# Reading a minibinder's interface with YbeY

The starting design is a 66-residue minibinder that lays its first helix against endoribonuclease YbeY from the Patescibacteria group. The target sequence may cover only one domain of the protein.

Target: MRIEFYYLPKSINLDFLKKVIGIVLREEKKIDSEINVIFLSKRQIEKLNFNYRKKQESTDVLSFKADNQFSTEDRNYLGELVVCFPYIKDNAKQFEQSLKKELASVLIHGVLHLLGYNHEIRGKDSKIMMAKQEKYLLII

Starting design: GVEIRIDPEEKRIILKAARAPILLWVLGEMIADRLREKGYKVSVRVERKLDEDGKPRVFAYVTIEQ

In silico complex, binder last:
């Protein structure tokens, strides 16, 4: 696997992030995948969410799947995962959860979206995605 | 992987990469914010198109509007 991290907060353990993503990719039989992970501030992710999704709500993660129509040589490239660590910290504090577990949960969710799972399409896909997220969080 | 080119005639900074349109948008917006702090009106646009060799690329255009 090849995971590129951009603007990674200094307090986050890089090896932990690679472990979490690696578990999901291995269990999904996609271990040769490539992902870009971009850490943004609250303001930056809100601007991105408005620009690309036309939403004014806060979010801790956004997934942008690769557009393979123009490049078949990048078959293993899944796309871009955008993460807002400040929102993850707020949520961990609000729900009295481990920061490590909250970060892992957000990453698992984001990678499953890049793999094509979606909780908004046709009911049953949402249950499958949630079950996988729960399963992978227990393996960590 | 990100190439940067300046087009003075169009008052534009052009970012080019093989992939990762969101990374290019982020980089372009960081440049645009620096220019906006100096009083410029700046837009950022990202598109996918073929380069001169017919290879798919992602472009971000940081343009000073006036």
């Amino acid at each position: 696997m090849r995971i590129e991290f951009y603007y990674l907060p200094k307090s986050i353990n890089l090896d932990f992030l690679k472990k979490v993503i690696g578990i999901v990719l291995r269990e999904e039989k996609k271990i040769d995948s490539e992902i870009n992970v971009i850490f943004l501030s609250k303001r930056q992710i809100e601007k991105l969410n408005f620009n690309y999704r036309k939403k004014q709500e806060s979010t801790d993660v956004l997934s942008f799947k690769a557009d393979n129509q123009f490049s078949t040589e990048d078959r293993n490239y899944l796309g871009e995962l955008v993460v807002c660590f400040p929102y993850i910290k707020d949520n961990a504090k609000q729900f009295e959860q481990s920061l490590k577990k909250e970060l892992a949960s957000v990453l698992i969710h984001g990678v499953l979206h890049l793999l094509g799972y979606n909780h908004e399409i046709r009911g049953k896909d949402s249950k499958i995605m949630m079950a996988k997220q729960e399963k992978y969080l227990l393996i960590i | 992987g990100v190439e940067i080119r300046i087009d003075p005639e169009e008052k534009r900074i052009i970012l080019k990469a093989a992939r990762a349109p969101i990374l290019l948008w982020v980089l372009g917006e960081m440049i645009a914010d620096r220019l906006r702090e100096k009083g410029y009106k700046v837009s950022v646009r990202v598109e996918r198109k073929l380069d001169e060799d017919g290879k798919p690329r992602v472009f971000a255009y940081v343009t000073i509007e006036q």

Along the binder's helix, Ile22 sits among the target's Leu48, Tyr52, Phe64 and Glu80, while Leu23 rests on the target's Tyr6 and Ile38. Both hydrogen-bond through the backbone to the target's Glu80. Farther along, the binder's Trp25, Val26 and Met30 add nonpolar contact, and its Glu29 pairs with the target's Lys47. Outside the helix, the binder's Arg19 forms salt bridges with the target's Glu34 and Asp74, and its Arg48 with the target's Asp67.

All structures and binding outcomes here are computer predictions, not measurements. Each trial changes the current lead, the best binder so far, and is compared with it.

## Trial 1

Is Ala18Arg deleterious to binding of the target?

No, it is predicted to be advantageous. Alanine at this loop position makes no lasting contact, whereas arginine reaches the target's Asp74 and forms a salt bridge. That added charge pair probably explains the gain, even though the binder's Arg48 stops packing against the target's Asp67. This variant becomes the current lead.

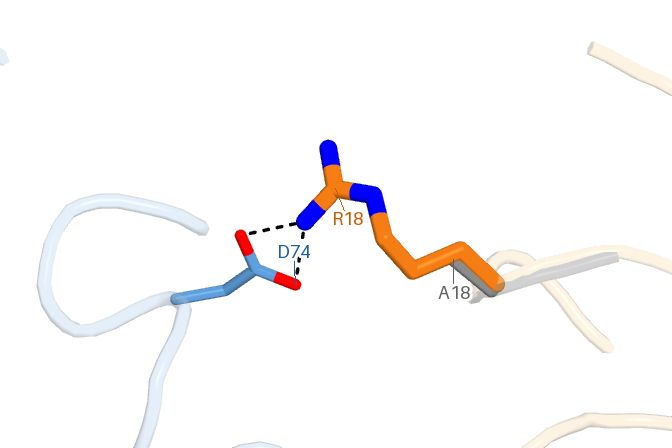
Ala18Arg beside the target's Asp74, with the old side chain in gray, the new one in orange and target residues in blue. Only one of the repeated predictions is pictured each time, with dashes for its possible hydrogen bonds; the description keeps to bonds found in a majority of the models.

## Trial 2

How does Ile22Leu affect the binder's recognition of the target?

Predicted recognition suffers badly, and the change is dropped. Isoleucine fits among the target's Leu48, Tyr52, Phe64 and Glu80, but with leucine no reliable bound arrangement emerges. The two side chains match in size and differ in where they branch, which suggests that this pocket is sensitive to shape.

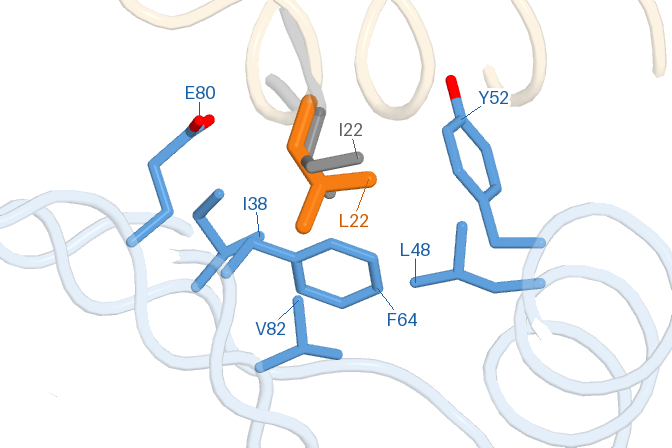
Ile22Leu among the target's Ile38, Leu48, Tyr52, Phe64, Glu80 and Val82.

## Trial 3

Would you keep the Glu10His variant or drop it?

Either would do, since predicted binding hardly shifts. Neither glutamate nor histidine at this loop position holds a contact with the target, so removing the negative charge appears to matter little. The current lead retains Glu10.

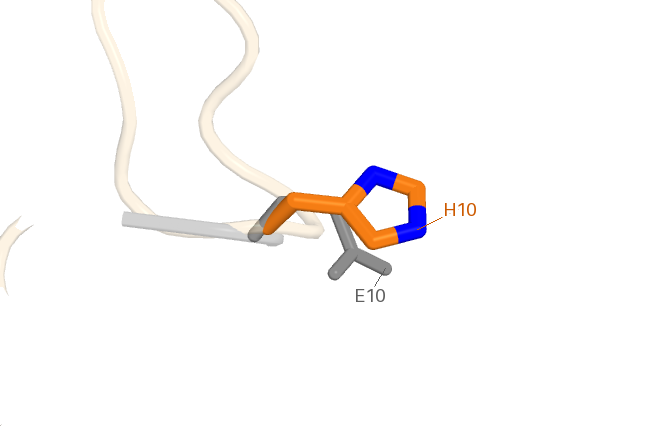
Glu10His, with no target residue near enough to draw.

## Trial 4

Does Glu29Trp damage the interface between binder and target?

Yes, binding is expected to suffer greatly, so Glu29 stays. This helix glutamate both lies against the target's Lys47 and forms a salt bridge with it. Tryptophan touches Lys47 and the target's Gln44 but cannot pair charges.

Elsewhere, the binder's Arg48 regains its packing on the target's Asp67, and the binder's Arg36 no longer sits near the like-charged Lys47. These apparent benefits seem too small to offset trading a salt bridge for a bulky ring.

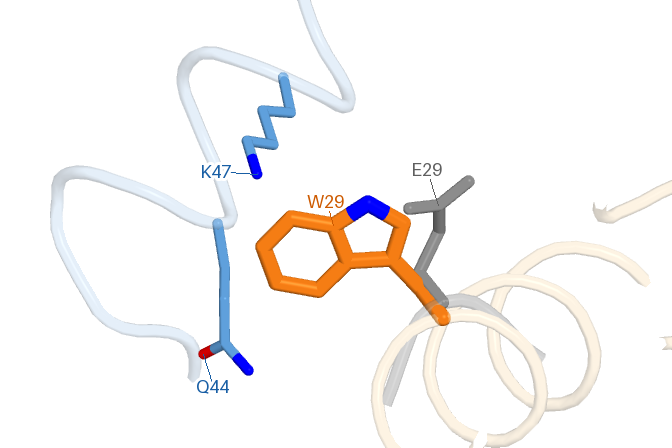
Glu29Trp next to the target's Gln44 and Lys47.

## Trial 5

Does binding survive Ile22Val intact?

No, it weakens in the prediction, and Ile22 stays. Valine preserves the contacts with the target's Leu48, Phe64 and Glu80, including the backbone hydrogen bond, but no longer reaches the target's Tyr52. It branches like isoleucine and is one carbon shorter. Since it fares less badly than leucine, the pocket seems to need both isoleucine's branching and its reach.

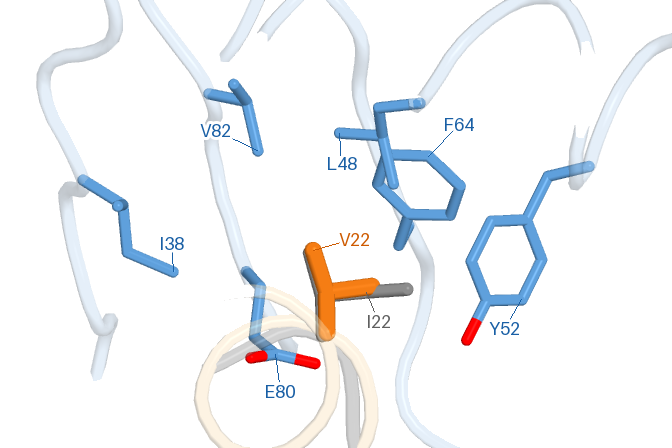
Ile22Val surrounded by the target's Ile38, Leu48, Tyr52, Phe64, Glu80 and Val82.

## Trial 6

Is binding tighter or looser after Glu10Ser/Arg18Ser/Trp25Glu/Val58Ile?

It is predicted to be looser, and the set is dropped. Tryptophan at helix position 25 covers the target's Lys47, Leu48, Asn51 and Tyr52, while glutamate meets only Tyr52, to which it hydrogen-bonds. Ser18 gives up the salt bridge and merely grazes the target's Asp74 and Phe70.

The binder's Ile58 gains a strand contact with Phe70, and position 10 remains out of contact. The lost ring and lost charge pair are both plausible causes, and this trial cannot separate them.

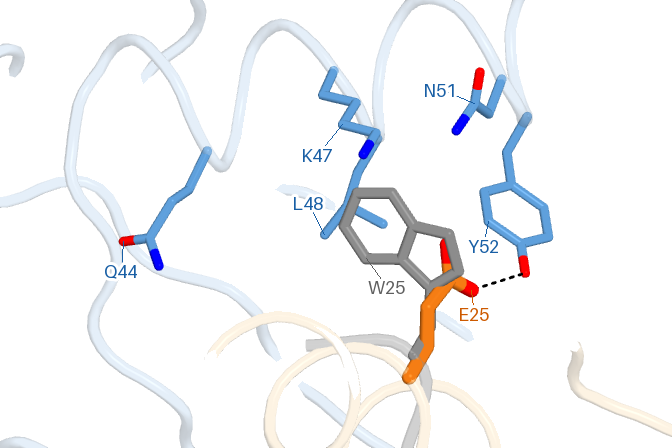
Trp25Glu facing the target's Gln44, Lys47, Leu48, Asn51 and Tyr52.

## Trial 7

Is Ala17Arg/Trp25Phe/Leu27Gln/Val62Ala harmful to binding?

No, the combination is predicted to help, and all four changes enter the current lead. Phe25 lets go of the target's Lys47 but keeps an aromatic ring against Leu48, Asn51 and Tyr52. On the same binder helix, Leu27 only brushes the target's Tyr7, whereas glutamine's amide hydrogen-bonds to it.

In the binder's strands, Arg17 gains a faint touch on the target's Tyr6, and position 62 has no contact before or after. The new hydrogen bond or the smaller ring could be helping, but no single change can be credited.

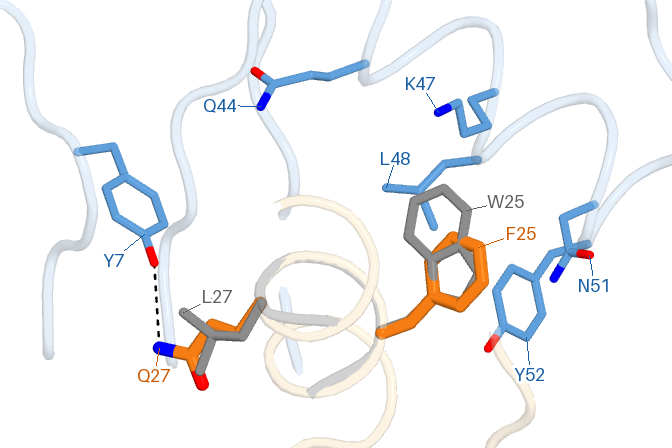
Trp25Phe and Leu27Gln with the target's Tyr7, Gln44, Lys47, Leu48, Asn51 and Tyr52.

## Trial 8

What does Glu9Ala do to recognition of the target?

Predicted recognition looks essentially the same, and Glu9 is retained. This loop position has no stable contact as either residue. The binder's Arg19 ceases to sit close to the target's like-charged Arg2, with no evident benefit.

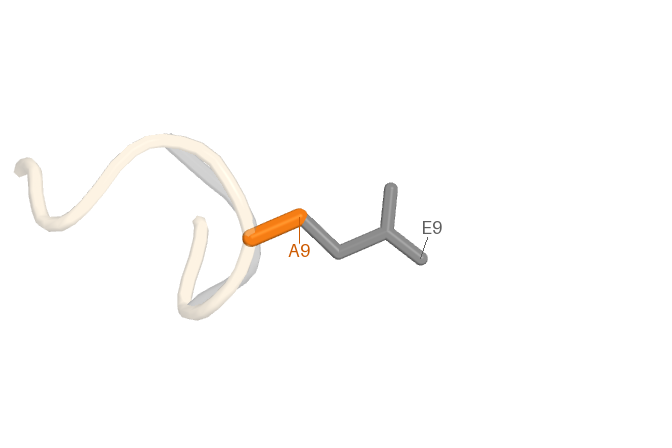
Glu9Ala, with no target residue within drawing range.

## Trial 9

Should the Arg17Phe/Arg19Asp/Met30Leu/Arg48Thr variant be kept or dropped?

Drop it, as predicted binding suffers. Reversing the charge at loop position 19 breaks the salt bridges to the target's Glu34 and Asp74 and puts an acid near Glu34. Aspartate does find new partners on the target: a salt bridge with Arg75, a hydrogen bond to Asn36, a backbone hydrogen bond to Tyr77 and contact with Phe70. The binder's Arg18 switches from Asp74 to Glu34, landing near the positive Arg75.

Thr48 trades the salt bridge with the target's Asp67 for contact with Phe70. Leu30 only skims the target's Tyr7, where methionine sat firmly, and Phe17 touches the target's Tyr6 as lightly as arginine did. The new contacts apparently do not repay the losses, though no one change can be blamed.

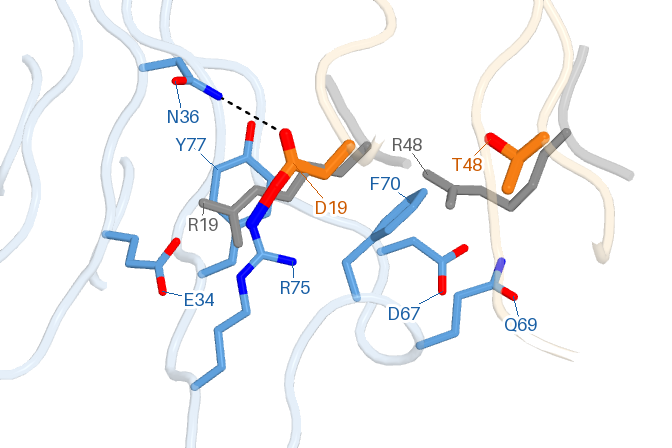
Arg19Asp and Arg48Thr with the target's Glu34, Asn36, Asp67, Gln69, Phe70, Arg75 and Tyr77.

## Trial 10

Would Ile6Val damage the interface?

No, binding is expected to hold. Neither side chain on the binder's first strand engages the target, and losing one carbon here appears harmless. With nothing gained, the current lead keeps Ile6.

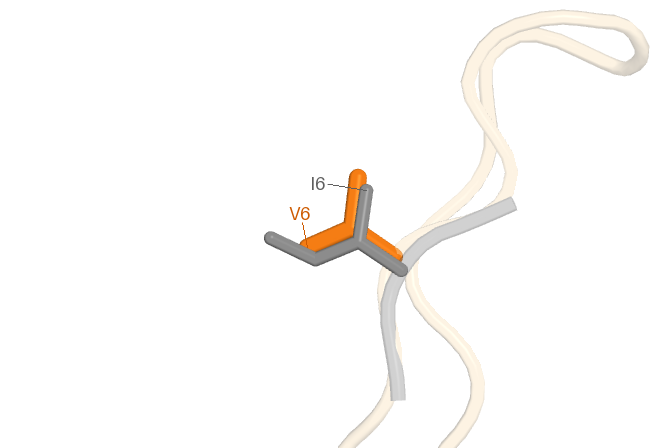
Ile6Val, with no target residue close enough to show.

## Trial 11

Does binding come through Asp33Glu intact?

Yes, it is predicted to be about the same. Aspartate at this helix position already pairs with the target's Lys47. The longer glutamate keeps that bridge and adds one to the target's Arg43. The extra pair brings no clear gain, perhaps because exposed salt bridges compete with water. Asp33 remains in the current lead.

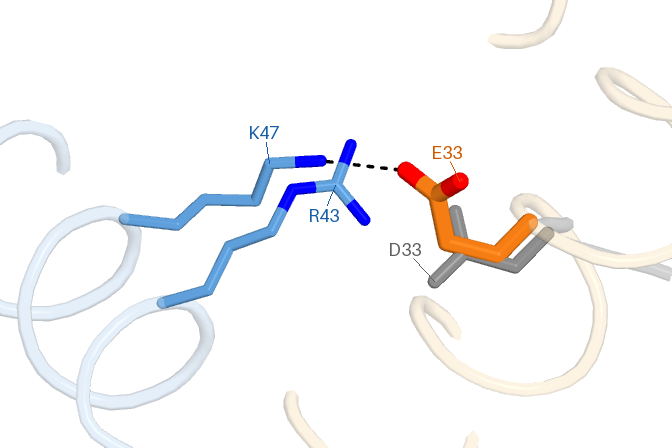
Asp33Glu with the target's Arg43 and Lys47.

## Trial 12

Does Val46Lys make binding tighter or looser?

The prediction is much looser, so Val46 stays. Valine on the binder's third strand scarcely meets the target's Tyr52, while lysine lies against it and forms a hydrogen bond. The binder's Phe25, however, loses contact with the target's Asn51.

These contacts do not readily explain so large a decline. A long, charged side chain may disturb the packing around Tyr52, or the binder's own fold.

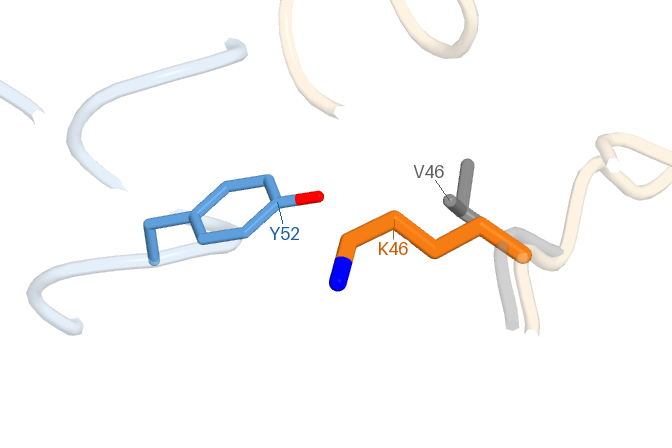
Val46Lys beside the target's Tyr52.

## Trial 13

Is Arg19Tyr/Gln27Phe/Glu29Asn/Met30Gly deleterious to binding?

Yes, it is predicted to be severely so, and none of it is carried forward. Tyr19 rests on the target's Asp74 and Tyr77 but lacks arginine's salt bridges. Phe27 replaces the hydrogen bond to the target's Tyr7 with packing. Neutral Asn29 hardly reaches the target's Lys47, and Gly30 has no side chain to lay on Tyr7.

Glycine may also destabilize the helix. With so much removed together, the individual costs are unknown.

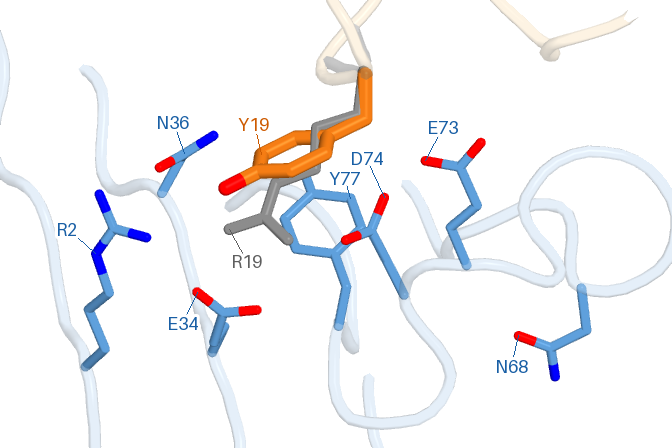
Arg19Tyr near the target's Arg2, Glu34, Asn36, Asn68, Glu73, Asp74 and Tyr77.

## Trial 14

How does recognition of the target respond to Ile4Val/Arg17Gln/Arg18Lys/Met30Ile?

It suffers in the prediction, and the current lead stands. Lys18 preserves arginine's salt bridge to the target's Asp74, and Ile30, like methionine, lies on the target's Tyr7. Gln17 loses only a faint touch on the target's Tyr6, while strand position 4 stays out of contact. The binder's Arg19 even adds packing against Asp74.

The contacts leave this result unexplained. Small differences in shape or fold stability may add up.

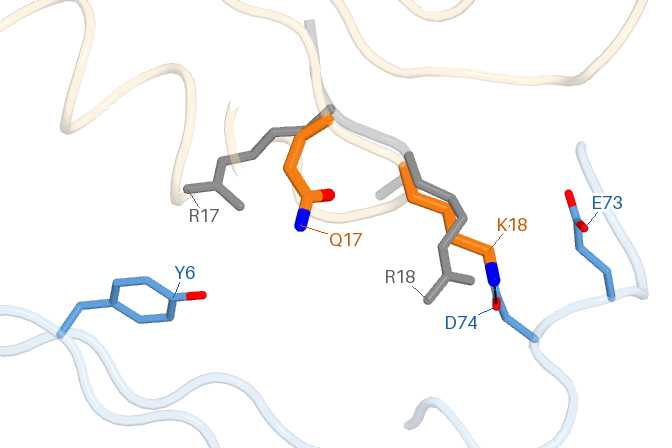
Arg18Lys and Arg17Gln with the target's Tyr6, Glu73 and Asp74.

## Trial 15

Would you keep or drop Phe25Leu/Val26Leu/Gln27Asp/Arg36Lys?

Drop it, because predicted binding falls sharply. All four changes lie in the binder's first helix. Leu25 holds the target's Tyr52 but loses phenylalanine's contacts with Leu48 and Asn51. Leu26 adds the target's Ile38 to valine's contact with Leu40, Asp27 keeps the hydrogen bond to the target's Tyr7, and Lys36 avoids the like-charge encounter with the target's Lys47.

Meanwhile, the binder's unchanged Ile22 loses Leu48, and its Asp33 loses the bridge to Lys47. This suggests that the changes together unseat the helix somewhat.

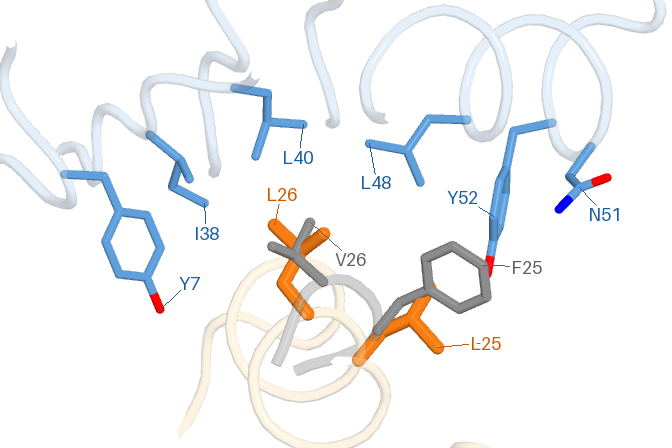
Phe25Leu and Val26Leu with the target's Tyr7, Ile38, Leu40, Leu48, Asn51 and Tyr52.

## Trial 16

Does Arg18Ala/Gln27Lys/Lys38Arg/Arg48Glu hurt the interface?

Yes, binding is expected to suffer, and the set is discarded. Ala18 removes the salt bridge to the target's Asp74, undoing the change from trial 1. Glu48 turns attraction to the target's Asp67 into a meeting of like charges. Lys27 still hydrogen-bonds to the target's Tyr7, and helix position 38 remains out of contact. The lost charge pairs are the likeliest causes.

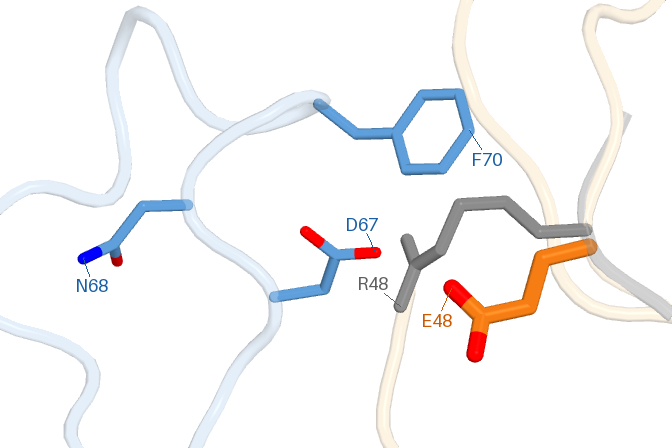
Arg48Glu near the target's Asp67, Asn68 and Phe70.

## Trial 17

Does binding survive Glu29Phe intact?

No, it is predicted to weaken greatly, and Glu29 stays. Phenylalanine lies against the target's Lys47 but cannot replace glutamate's salt bridge. Tryptophan fares similarly, and the set containing Asn29 also ranks far lower. All three lack the negative charge, which points to its importance, although the rings may carry an added cost in bulk.

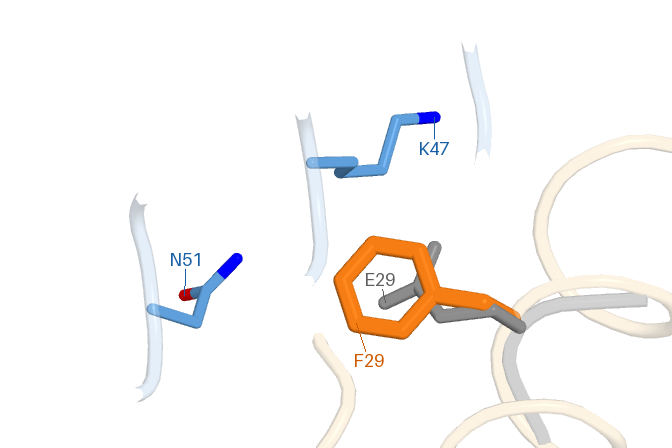
Glu29Phe next to the target's Lys47 and Asn51.

## Trial 18

Is binding tighter or looser with Arg18Trp/Ile22Phe/Leu23Phe/Arg48Leu?

It is predicted to be far looser, and the set is dropped. No dependable bound structure emerges, so the new contacts cannot be described. The changes remove the arginines that pair with the target's Asp74 and Asp67, and put large rings at both helix positions whose backbones bond to the target's Glu80. Crowding there is plausible, given the sensitivity of position 22, but no change is isolated.

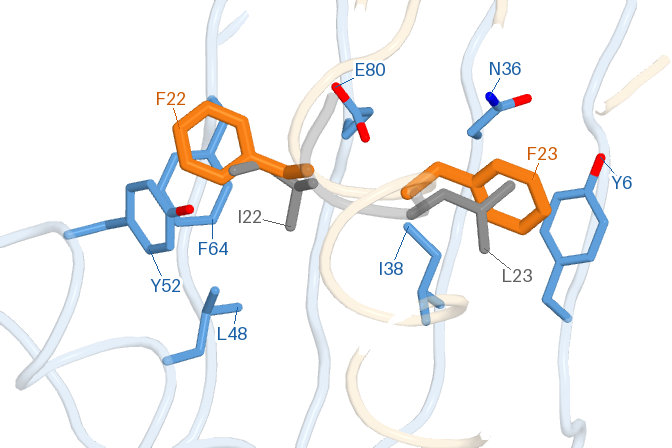
Ile22Phe and Leu23Phe with the target's Tyr6, Asn36, Ile38, Leu48, Tyr52, Phe64 and Glu80.

## The resulting design

The best design overall comes from trial 7 and carries Ala17Arg/Ala18Arg/Trp25Phe/Leu27Gln/Val62Ala. It is predicted to bind better than the starting design, and its interface is modelled with confidence.

Final design: GVEIRIDPEEKRIILKRRRAPILLFVQGEMIADRLREKGYKVSVRVERKLDEDGKPRVFAYATIEQ

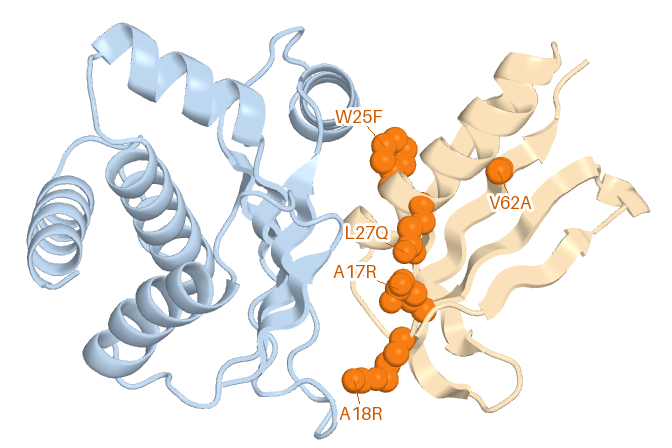
The final complex, with the target in pale blue, the binder in pale orange and the side chains that differ from the start as orange spheres.

## What this target wants from a binder

The predictions favor a closely fitted nonpolar helix face. Binder position 22 needs isoleucine in the pocket formed by the target's Leu48, Tyr52 and Phe64, with the backbone at 22 and 23 bonding to the target's Glu80. The best design also has Leu23, Val26 and Met30, an aromatic ring at 25, and Gln27 hydrogen-bonding to the target's Tyr7. Alternatives at those positions appear only in combinations, so their individual importance is less certain.

Around this core, the predictions favor complementary charges. The clearest cases are Glu29 opposite the target's Lys47 and Arg18 opposite its Asp74. Either acid serves at binder position 33, and combined changes suggest keeping Arg19 and Arg48 facing the target's acidic residues.

The changes to avoid are reshaping Ile22, replacing Glu29 with an aromatic ring, putting lysine at 46 and, more tentatively, reversing the interface arginines' charges. The substitutions tried singly at binder positions 6, 9 and 10 make little difference, and an extra contact does not by itself mean better predicted binding.